Editing a nanobody against the cytochrome c oxidase copper chaperone

The target is the cytochrome c oxidase copper chaperone from leotiomyceta, possibly a single domain of it: MRSTAPAAPAPIQAVASPNADTTSKPKPCCVCKDEKSVRDECMLMSKAANPEEDCQTTIQQYRACMETFGFKV

The starting binder is a nanobody, numbered sequentially along its chain: QVQLVESGGGLVQAGGSLRLSCAASGYTDSIAIMGWFRQAPGKEREGVAAMYTDDGKTLYADSVKGRFTISRDKGKNTVYLQMDSLKPEDTATYYCAAFDDDSGDYKPPHWGQGTQVTVSS

Here is the predicted structure of the unmutated complex.
């Protein structure tokens, strides 16, 4: 019997937010850009009938990154 | 509240060129990606080219790389698709699409009405 290995990359650890940033804070447009770009490329260029299913890994990676900044996606 | 107006489609012989235009109007501040999709009869709609509005990064389908170029007139919220070295398999209805920033909740894209491109051999 072959075990399914949990080969997922290390999850995003909680990132300490800078507490001294009183005039500028991250906006949803401006964080996790690499993760968003990978998700977008998969979704935009997928040939599958259901791109969301085809691109699920990239969607979860972007969502996890955004959650470390307190954004739901 | 966002309207997309496409133009530039038509009939062209193989090896020829066409340039599609898509002008966005209305409340466009939230648009994060503009792009082009195509659908031939009996096939799924597929992405052709896209451009991020903030930094101009582009994406292309492998089937069009080196032949199609997406560009933008920054002052007018208009994107273009320059299509060179056209092949009969490029025949399709081409749709402009605009995607809002979905860093919050998912939103469906805004679609144009489509313009027909027919490439004869």
């Amino acid at each position: 019997m072959r075990s399914t290995a949990p080969a997922a990359p290390a999850p995003i650890q909680a990132v300490a937010s800078p507490n001294a940033d009183t005039t500028s804070k991250p906006k949803p447009c401006c964080v996790c850009k690499d993760e968003k770009s990978v998700r977008d490329e998969c979704m935009l260029m997928s040939k599958a009938a259901n791109p969301e299913e085809d691109c699920q890994t990239t969607i979860q990676q972007y969502r996890a990154c955004m959650e470390t900044f307190g954004f739901k996606v | 509240q966002v309207q997309l107006v496409e133009s530039g489609g038509g009939l062209v012989q193989a090896g020829g060129s066409l340039r599609l235009s898509c002008a966005a109007s209305g409340y466009t501040d939230s648009i994060a990606i503009m792009g082009w999709f195509r659908q031939a009869p009996g096939k799924e709609r597929e992405g052709v080219a896209a451009m991020y509005t903030d930094d101009g990064k582009t994406l292309y389908a492998d089937s069009v790389k080196g032949r199609f170029t997406i560009s933008r007139d920054k002052g007018k919220n208009t994107v273009y698709l320059q299509m060179d070295s056209l092949k009969p398999e490029d025949t399709a209805t081409y749709y402009c699409a605009a995607f809002d920033d979905d860093s919050g909740d998912y939103k469906p894209p805004h679609w144009g009405q489509g313009t027909q491109v027919t490439v004869s051999s």

All structures and binding changes described here are computational predictions, not measurements.

The first design is I33->R + D102->N. In the starting binder, I33 of CDR1 rests against the target's L44, and D102 of CDR3 forms salt bridges with the target's K36 and R39. The variant is predicted to lose affinity, so the starting binder remains the baseline. No reliable pose emerges. A charge beside the leucine and the loss of ion pairing are both plausible costs, but the paired edits cannot be separated.

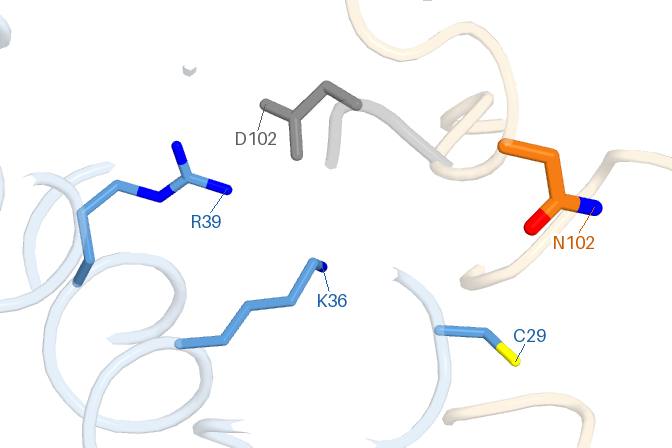
D102->N on the earlier pose near target K36 and R39, with the old side chain gray, the new one orange and target residues blue. The close-ups each come from a single predicted structure, whose polar contacts are dashed; the text goes by what most predictions agree on, which may be fewer bonds.

Next the binder is changed by D102->A + Y106->L, which replaces the same aspartate and a CDR3 tyrosine that has no lasting contact. What follows is a predicted enhancement of binding, and this design becomes the baseline. The pose shifts, bringing L106 against the target's D40 and M43, while A102 makes no persistent contact. Binder D101 takes over the salt bridge to target K36, the backbone of G104 hydrogen-bonds to target R39, and S103 slips from target P28. D102 is therefore dispensable here, and the new nonpolar contact may contribute to the gain.

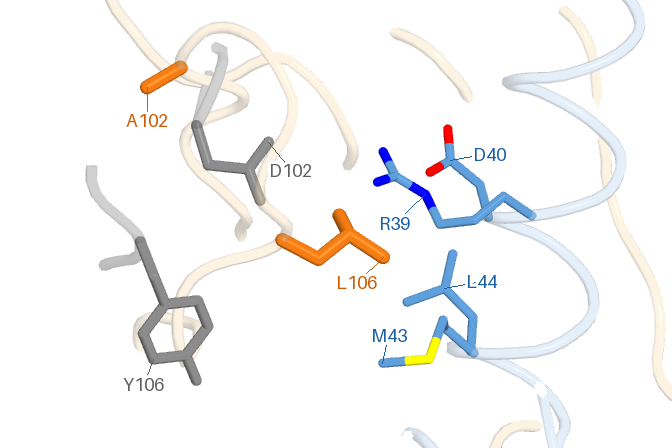
Y106->L + D102->A near target R39, D40, M43 and L44, with the old binder placed on the new pose.

K57->Q + F99->S alters a CDR2 lysine that hydrogen-bonds to the target's S37 and a CDR3 phenylalanine that lies against its L44. Following these edits, the modelled complex is much less stable, and both are discarded. The binder cannot be placed with confidence. Serine would leave the leucine poorly covered, although the lysine edit may share responsibility.

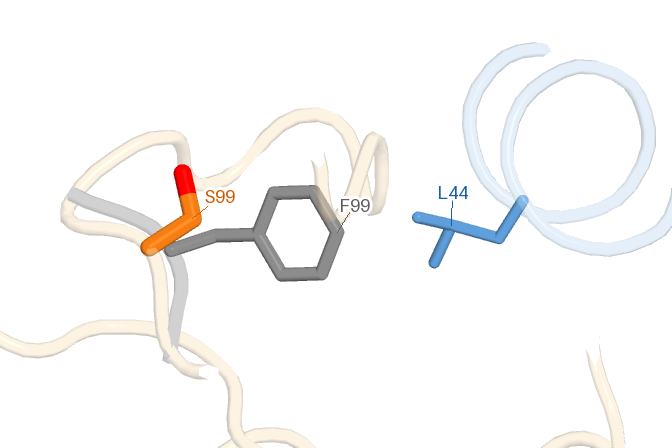
F99->S on the earlier pose beside target L44.

L106->R puts a long, charged side chain in place of the leucine touching the target's D40 and M43. The edit leaves the nanobody a weaker binder in prediction and is not kept. Although arginine might pair with D40, no dependable pose is found. The methionine surface probably suits a nonpolar partner, and the target's nearby R39 could repel a positive charge.

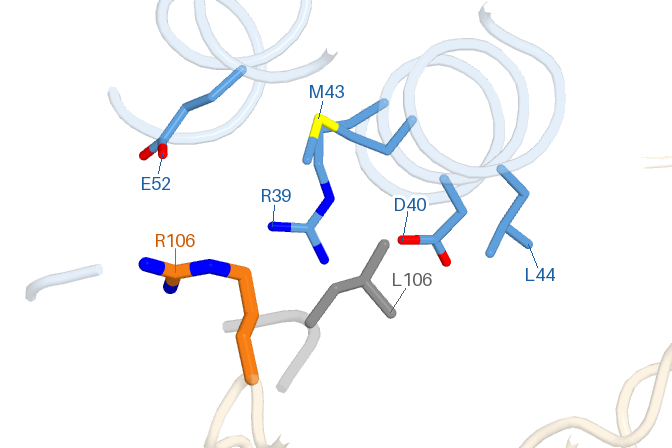
L106->R on the earlier pose among target R39, D40, M43 and L44.

L59->R makes the same substitution in CDR2, where the leucine lies along the target's E41. Should the binder carry this edit, its affinity is expected to fall sharply, so L59 stays. The pose is again uncertain. A neighboring glutamate does not guarantee a useful salt bridge, and the leucine may be valuable because it fits against the carbon portion of that side chain.

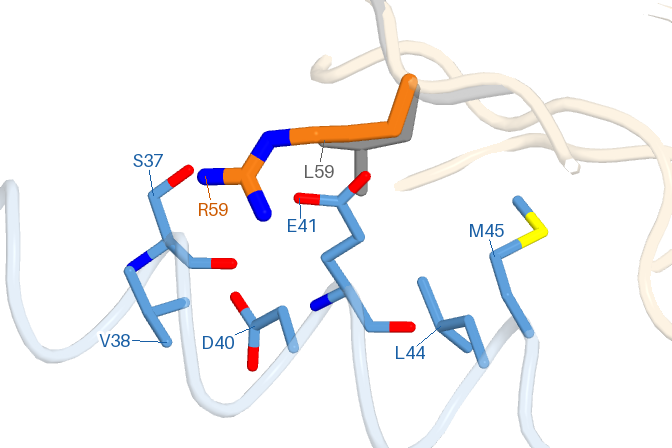
L59->R on the earlier pose near target D40, E41, L44 and M45.

L106->A shortens the side chain that meets the target's D40 and M43. Taken on its own, the edit appears to disfavor predicted binding strongly, and it is dropped. No convincing pose remains. Since alanine adds no charge, the result suggests that this position needs enough nonpolar bulk to reach the target.

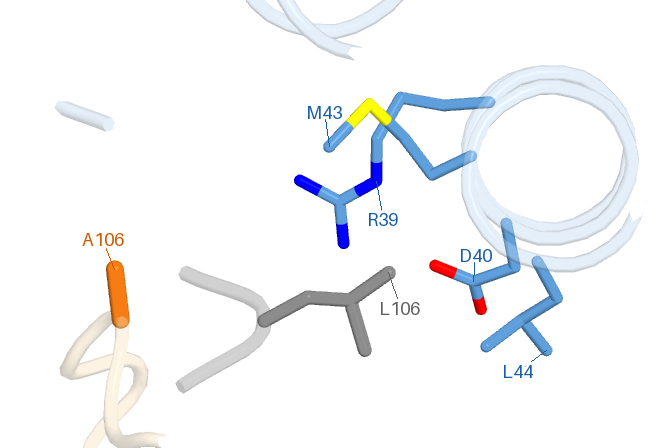
L106->A on the earlier pose facing target R39, D40, M43 and L44.

D105->N turns a CDR3 aspartate that only grazes the target's R39 into an amide. This variant is predicted to gain affinity and becomes the baseline. N105 settles against V73, the target's terminal residue. The added contact may explain the gain, and the aspartate had no established salt bridge to give up.

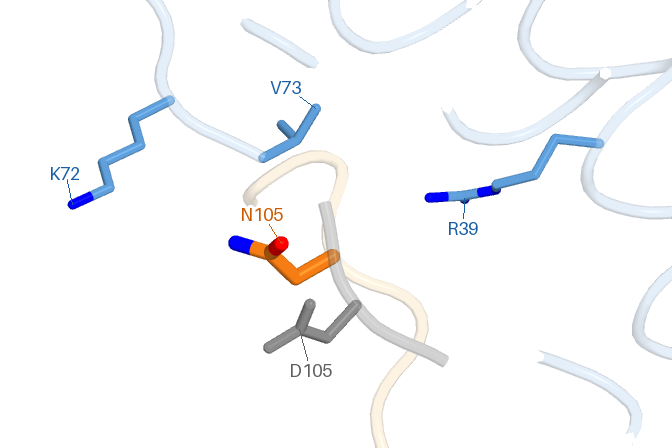
D105->N near target R39, K72 and V73.

The binder is then changed by A50->T + L106->D. A50 in CDR2 brushes the target's L44 and M45, while L106 sits against its M43. The computed consequence is a severe impairment of binding, and the baseline stands. No trustworthy pose is obtained. A short, charged residue at 106 would combine the likely drawbacks of alanine and arginine, though threonine could also crowd position 50.

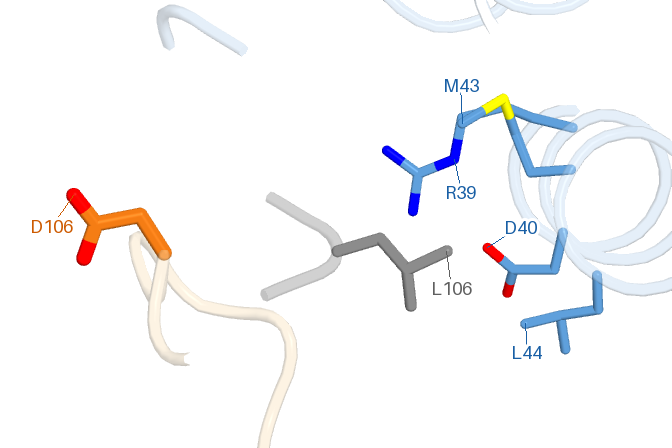
L106->D on the earlier pose near target R39, D40, M43 and L44.

Y52->D + L59->Y edits CDR2, where Y52 both touches and hydrogen-bonds to the target's D40, and L59 contacts its D40 and E41. Following these edits, the complex is predicted to be less stable, and neither is retained. D52 forms a salt bridge with target K36 but sits close to the like-charged D40, while Y59 extends to target L44. Binder K57 loses its hydrogen bond to target S37, and N105 leaves target V73. Repulsion and lost hydrogen bonds may outweigh the added contacts.

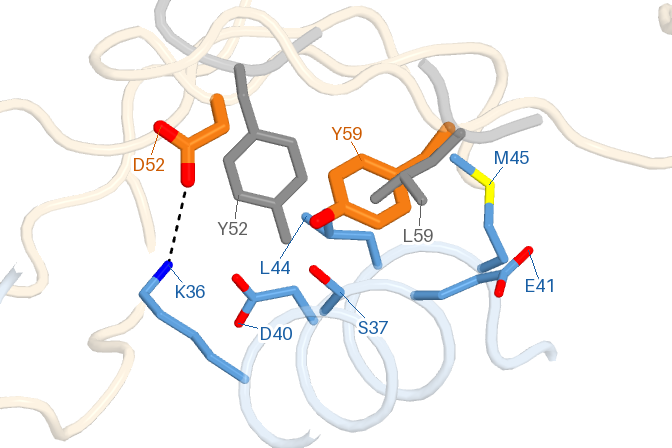
L59->Y + Y52->D near target K36, D40, E41 and L44.

S103->Y enlarges a CDR3 serine that only skims the target's P28 and V73. The edit leaves a binder that is modelled as weaker, and it is set aside. The tyrosine spreads over target P28, C29 and K36, and the backbone of A102 hydrogen-bonds to target R39. Binder D101 loses its salt bridges to K36 and R39 but also moves away from the target's like-charged D40. These mixed changes give no clear explanation, although the ring may be awkward to accommodate.

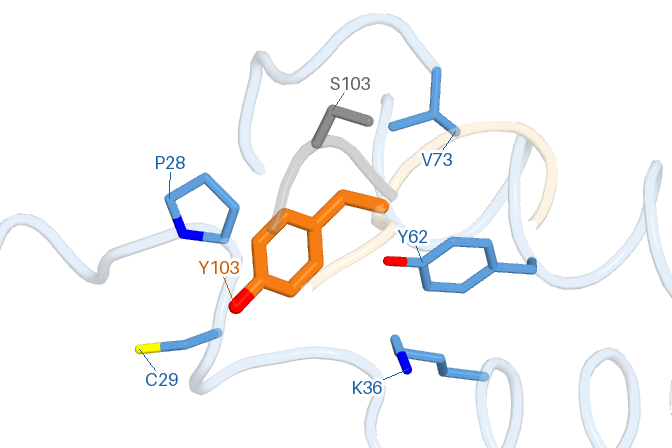
S103->Y near target P28, C29 and K36, with the old binder placed on the new pose.

D54->E lengthens a CDR2 aspartate that forms a salt bridge with the target's K33. Should the binder carry it, computed affinity will hold roughly steady, so the baseline is unchanged. E54 gives up the bridge and makes only faint contact with target C29. That ion pair therefore seems to contribute little, as is common for charges exposed to water.

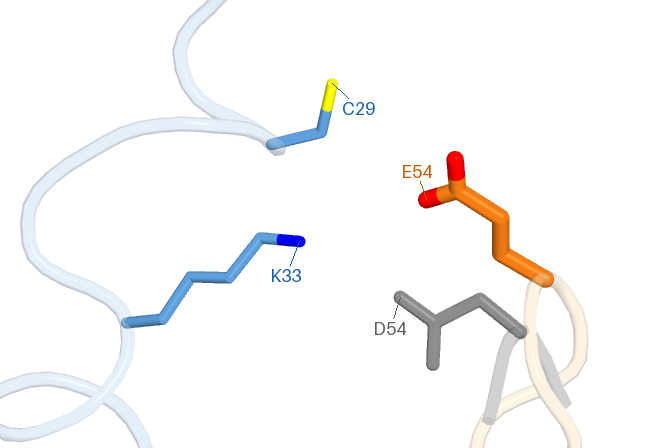
D54->E near target C29 and K33.

D54->Y + N105->Y places aromatic rings at the binder positions that meet the target's K33 and V73, respectively. Taken together, the edits appear to disfavor predicted binding heavily and are rejected. The variant has no well-defined pose. Because losing the K33 bridge was tolerated before, the added bulk at one or both positions is a likelier cause.

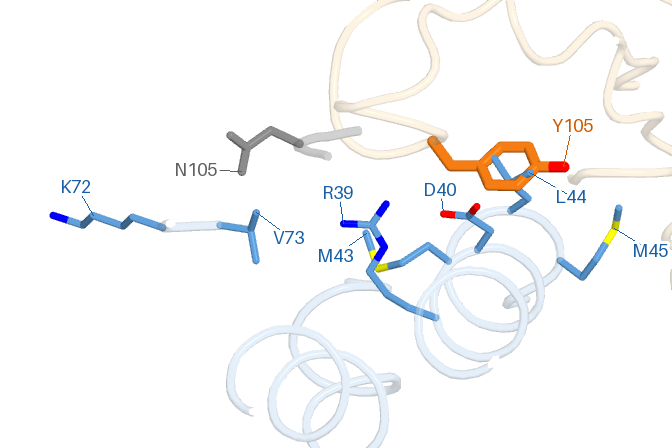
N105->Y on the earlier pose near target R39, M43, K72 and V73.

S103->N is a more modest enlargement of the serine near the target's P28 and V73. The variant is expected to gain affinity, and it becomes the baseline. N103 lies against P28, and framework residue G47 forms a backbone-to-backbone hydrogen bond with target L44, although binder I33 loosens from that leucine. D101 loses its salt bridges to target K36 and R39, just as it did with tyrosine at 103, so that loss cannot distinguish the two outcomes. Asparagine may simply be the better size for reaching the proline.

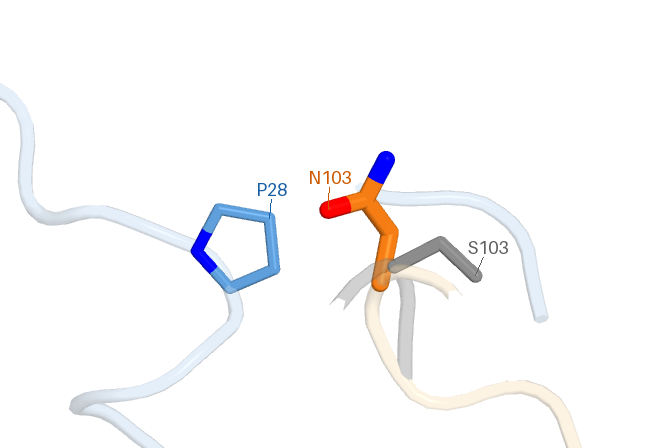
S103->N beside target P28.

The binder is next changed by D54->I + L59->Y, replacing the aspartate paired with the target's K33 and the leucine against its D40 and E41. A large impairment of binding is predicted, and the edits are abandoned. I54 finds no steady partner, whereas Y59 hydrogen-bonds to target S37 and touches E41, L44 and M45. However, framework residues F37 and G47 lose their hold on target L44, and binder E46 loses a salt bridge to target K47. The tyrosine may win local contacts at the framework's expense, though it is never tested alone.

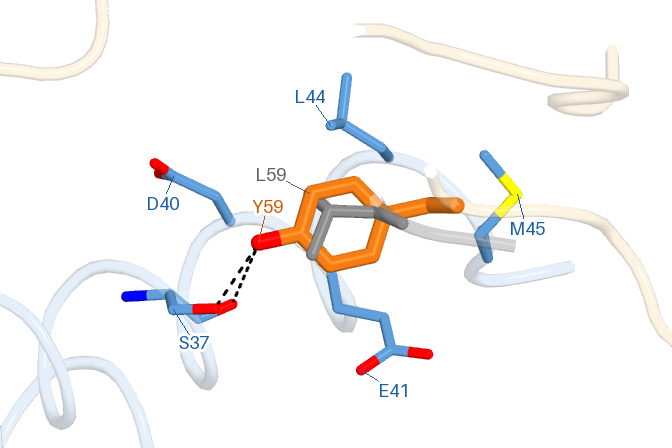
L59->Y near target S37, E41, L44 and M45.

I33->Y + A50->F enlarges two lightly engaged binder residues, with I33 just reaching the target's K36, D40 and L44, and A50 its L44 and M45. Following these edits, the modelled complex is far less stable, and the baseline is retained. No pose is reliable. Light contact need not mean spare room, and the rings may crowd the space that receives L44.

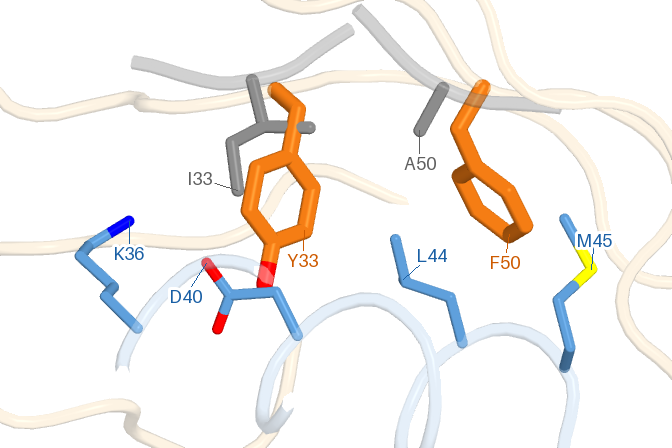
I33->Y + A50->F near target K36, D40, L44 and M45.

N105->E + L106->F alters adjacent CDR3 residues. N105 now only brushes the target's R39, K72 and V73, while L106 contacts its M43 and L44. The pair leaves the nanobody a stronger binder in prediction and is carried into the baseline. F106 covers target R39 as well as M43 and L44, while E105 stays marginal. Binder E44 meets target A49, although the E46 salt bridge and G47 hydrogen bond disappear. The ring's broader nonpolar face is a plausible source of the gain, but neither edit is isolated.

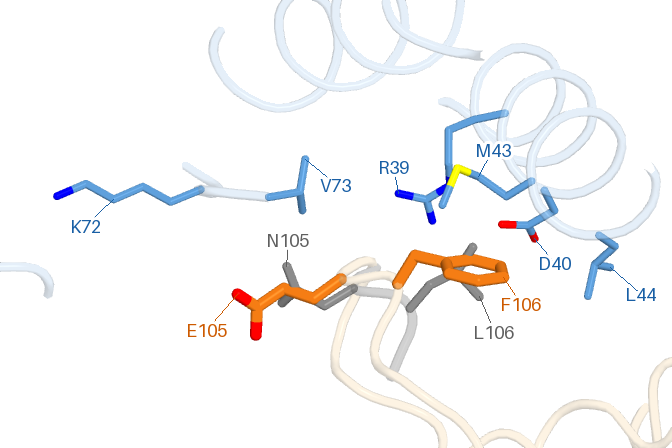
L106->F + N105->E near target R39, M43, L44 and V73.

D101->E + F106->L lengthens a CDR3 aspartate that now has no stable contact and removes the ring from the target's R39, M43 and L44. Should the binder carry both, its affinity is predicted to fall, so they are not adopted. E101 forms salt bridges with target K36 and R39 but approaches the like-charged D40, and binder E46 pairs again with target K47. L106 keeps only M43. The added ion pairs apparently fail to offset the reduced packing, the repulsion, or both.

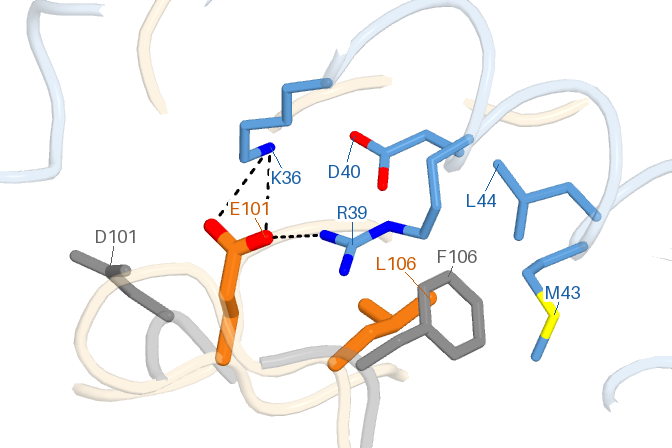
F106->L + D101->E near target K36, R39, D40, M43 and L44.

I33->V + N103->Y trims the binder isoleucine, now back against the target's L44, and enlarges the asparagine against its P28. Taken together, these edits appear to disfavor computed binding strongly and are discarded. V33 still touches L44, while Y103 reaches target P28, C29 and K36 and makes a backbone hydrogen bond involving target Y62. New salt bridges form elsewhere, but binder Y52 loses its hydrogen bond to target D40, and F106 pulls away from L44. Tyrosine at 103 may again fit poorly, although the valine's share is unknown.

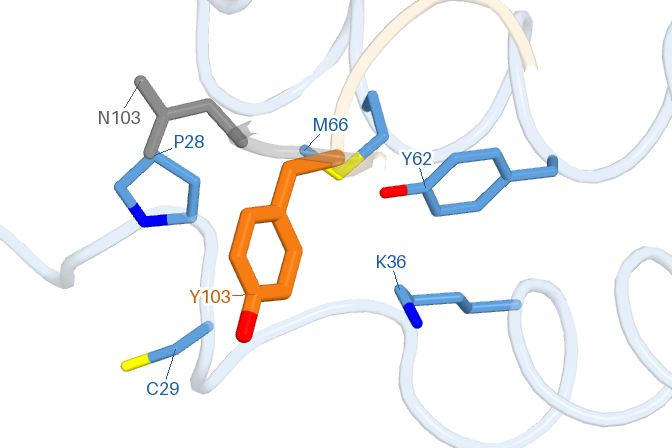
N103->Y near target P28, C29, K36 and Y62.

The best design overall is the baseline established by N105->E + L106->F. It differs from the start by D102->A + S103->N + D105->E + Y106->F, all in CDR3, and is predicted to bind far better, with a confidently modelled interface.

Its sequence is: QVQLVESGGGLVQAGGSLRLSCAASGYTDSIAIMGWFRQAPGKEREGVAAMYTDDGKTLYADSVKGRFTISRDKGKNTVYLQMDSLKPEDTATYYCAAFDDANGEFKPPHWGQGTQVTVSS

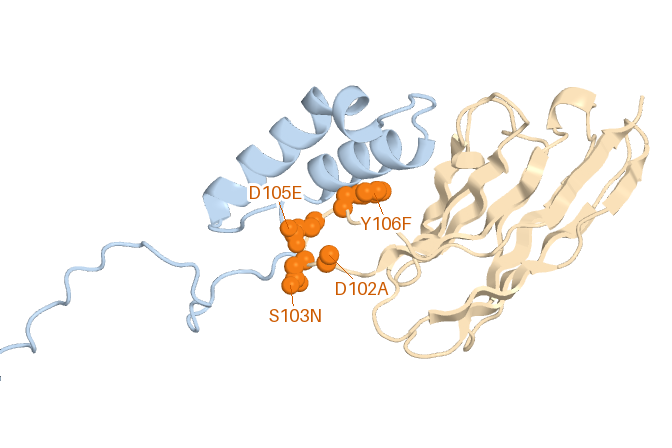
The whole final complex, with the target pale blue, the binder pale orange and the side chains that differ from the start shown as orange spheres.

The predictions favor a binder that covers the target's helical face around M43 and L44 with nonpolar side chains. Binder I33, F37 and F99 gather around L44, and position 106 does best with phenylalanine, which also spans R39 and M43. Leucine serves there too, whereas the starting tyrosine makes no steady contact. In CDR2, the favored arrangement keeps Y52 and K57 as hydrogen-bond partners for target D40 and S37, with leucine at 59 against target E41. At the edges, a modest asparagine at 103 meets target P28, the G104 backbone bonds to target R39, and framework residues E44 and E46 touch target A49 and K47.

The predictions disfavor a small or charged residue at 106, arginine at 59 and tyrosine at 103. Paired edits also caution against an acid at 52, tyrosine at 59 and added bulk at 33, 50, 54 or 105. Salt bridges to the target's K33, K36 and R39 appear dispensable, and extra contacts tend not to pay when they disturb the packing on L44 or the hydrogen bonds to S37 and D40.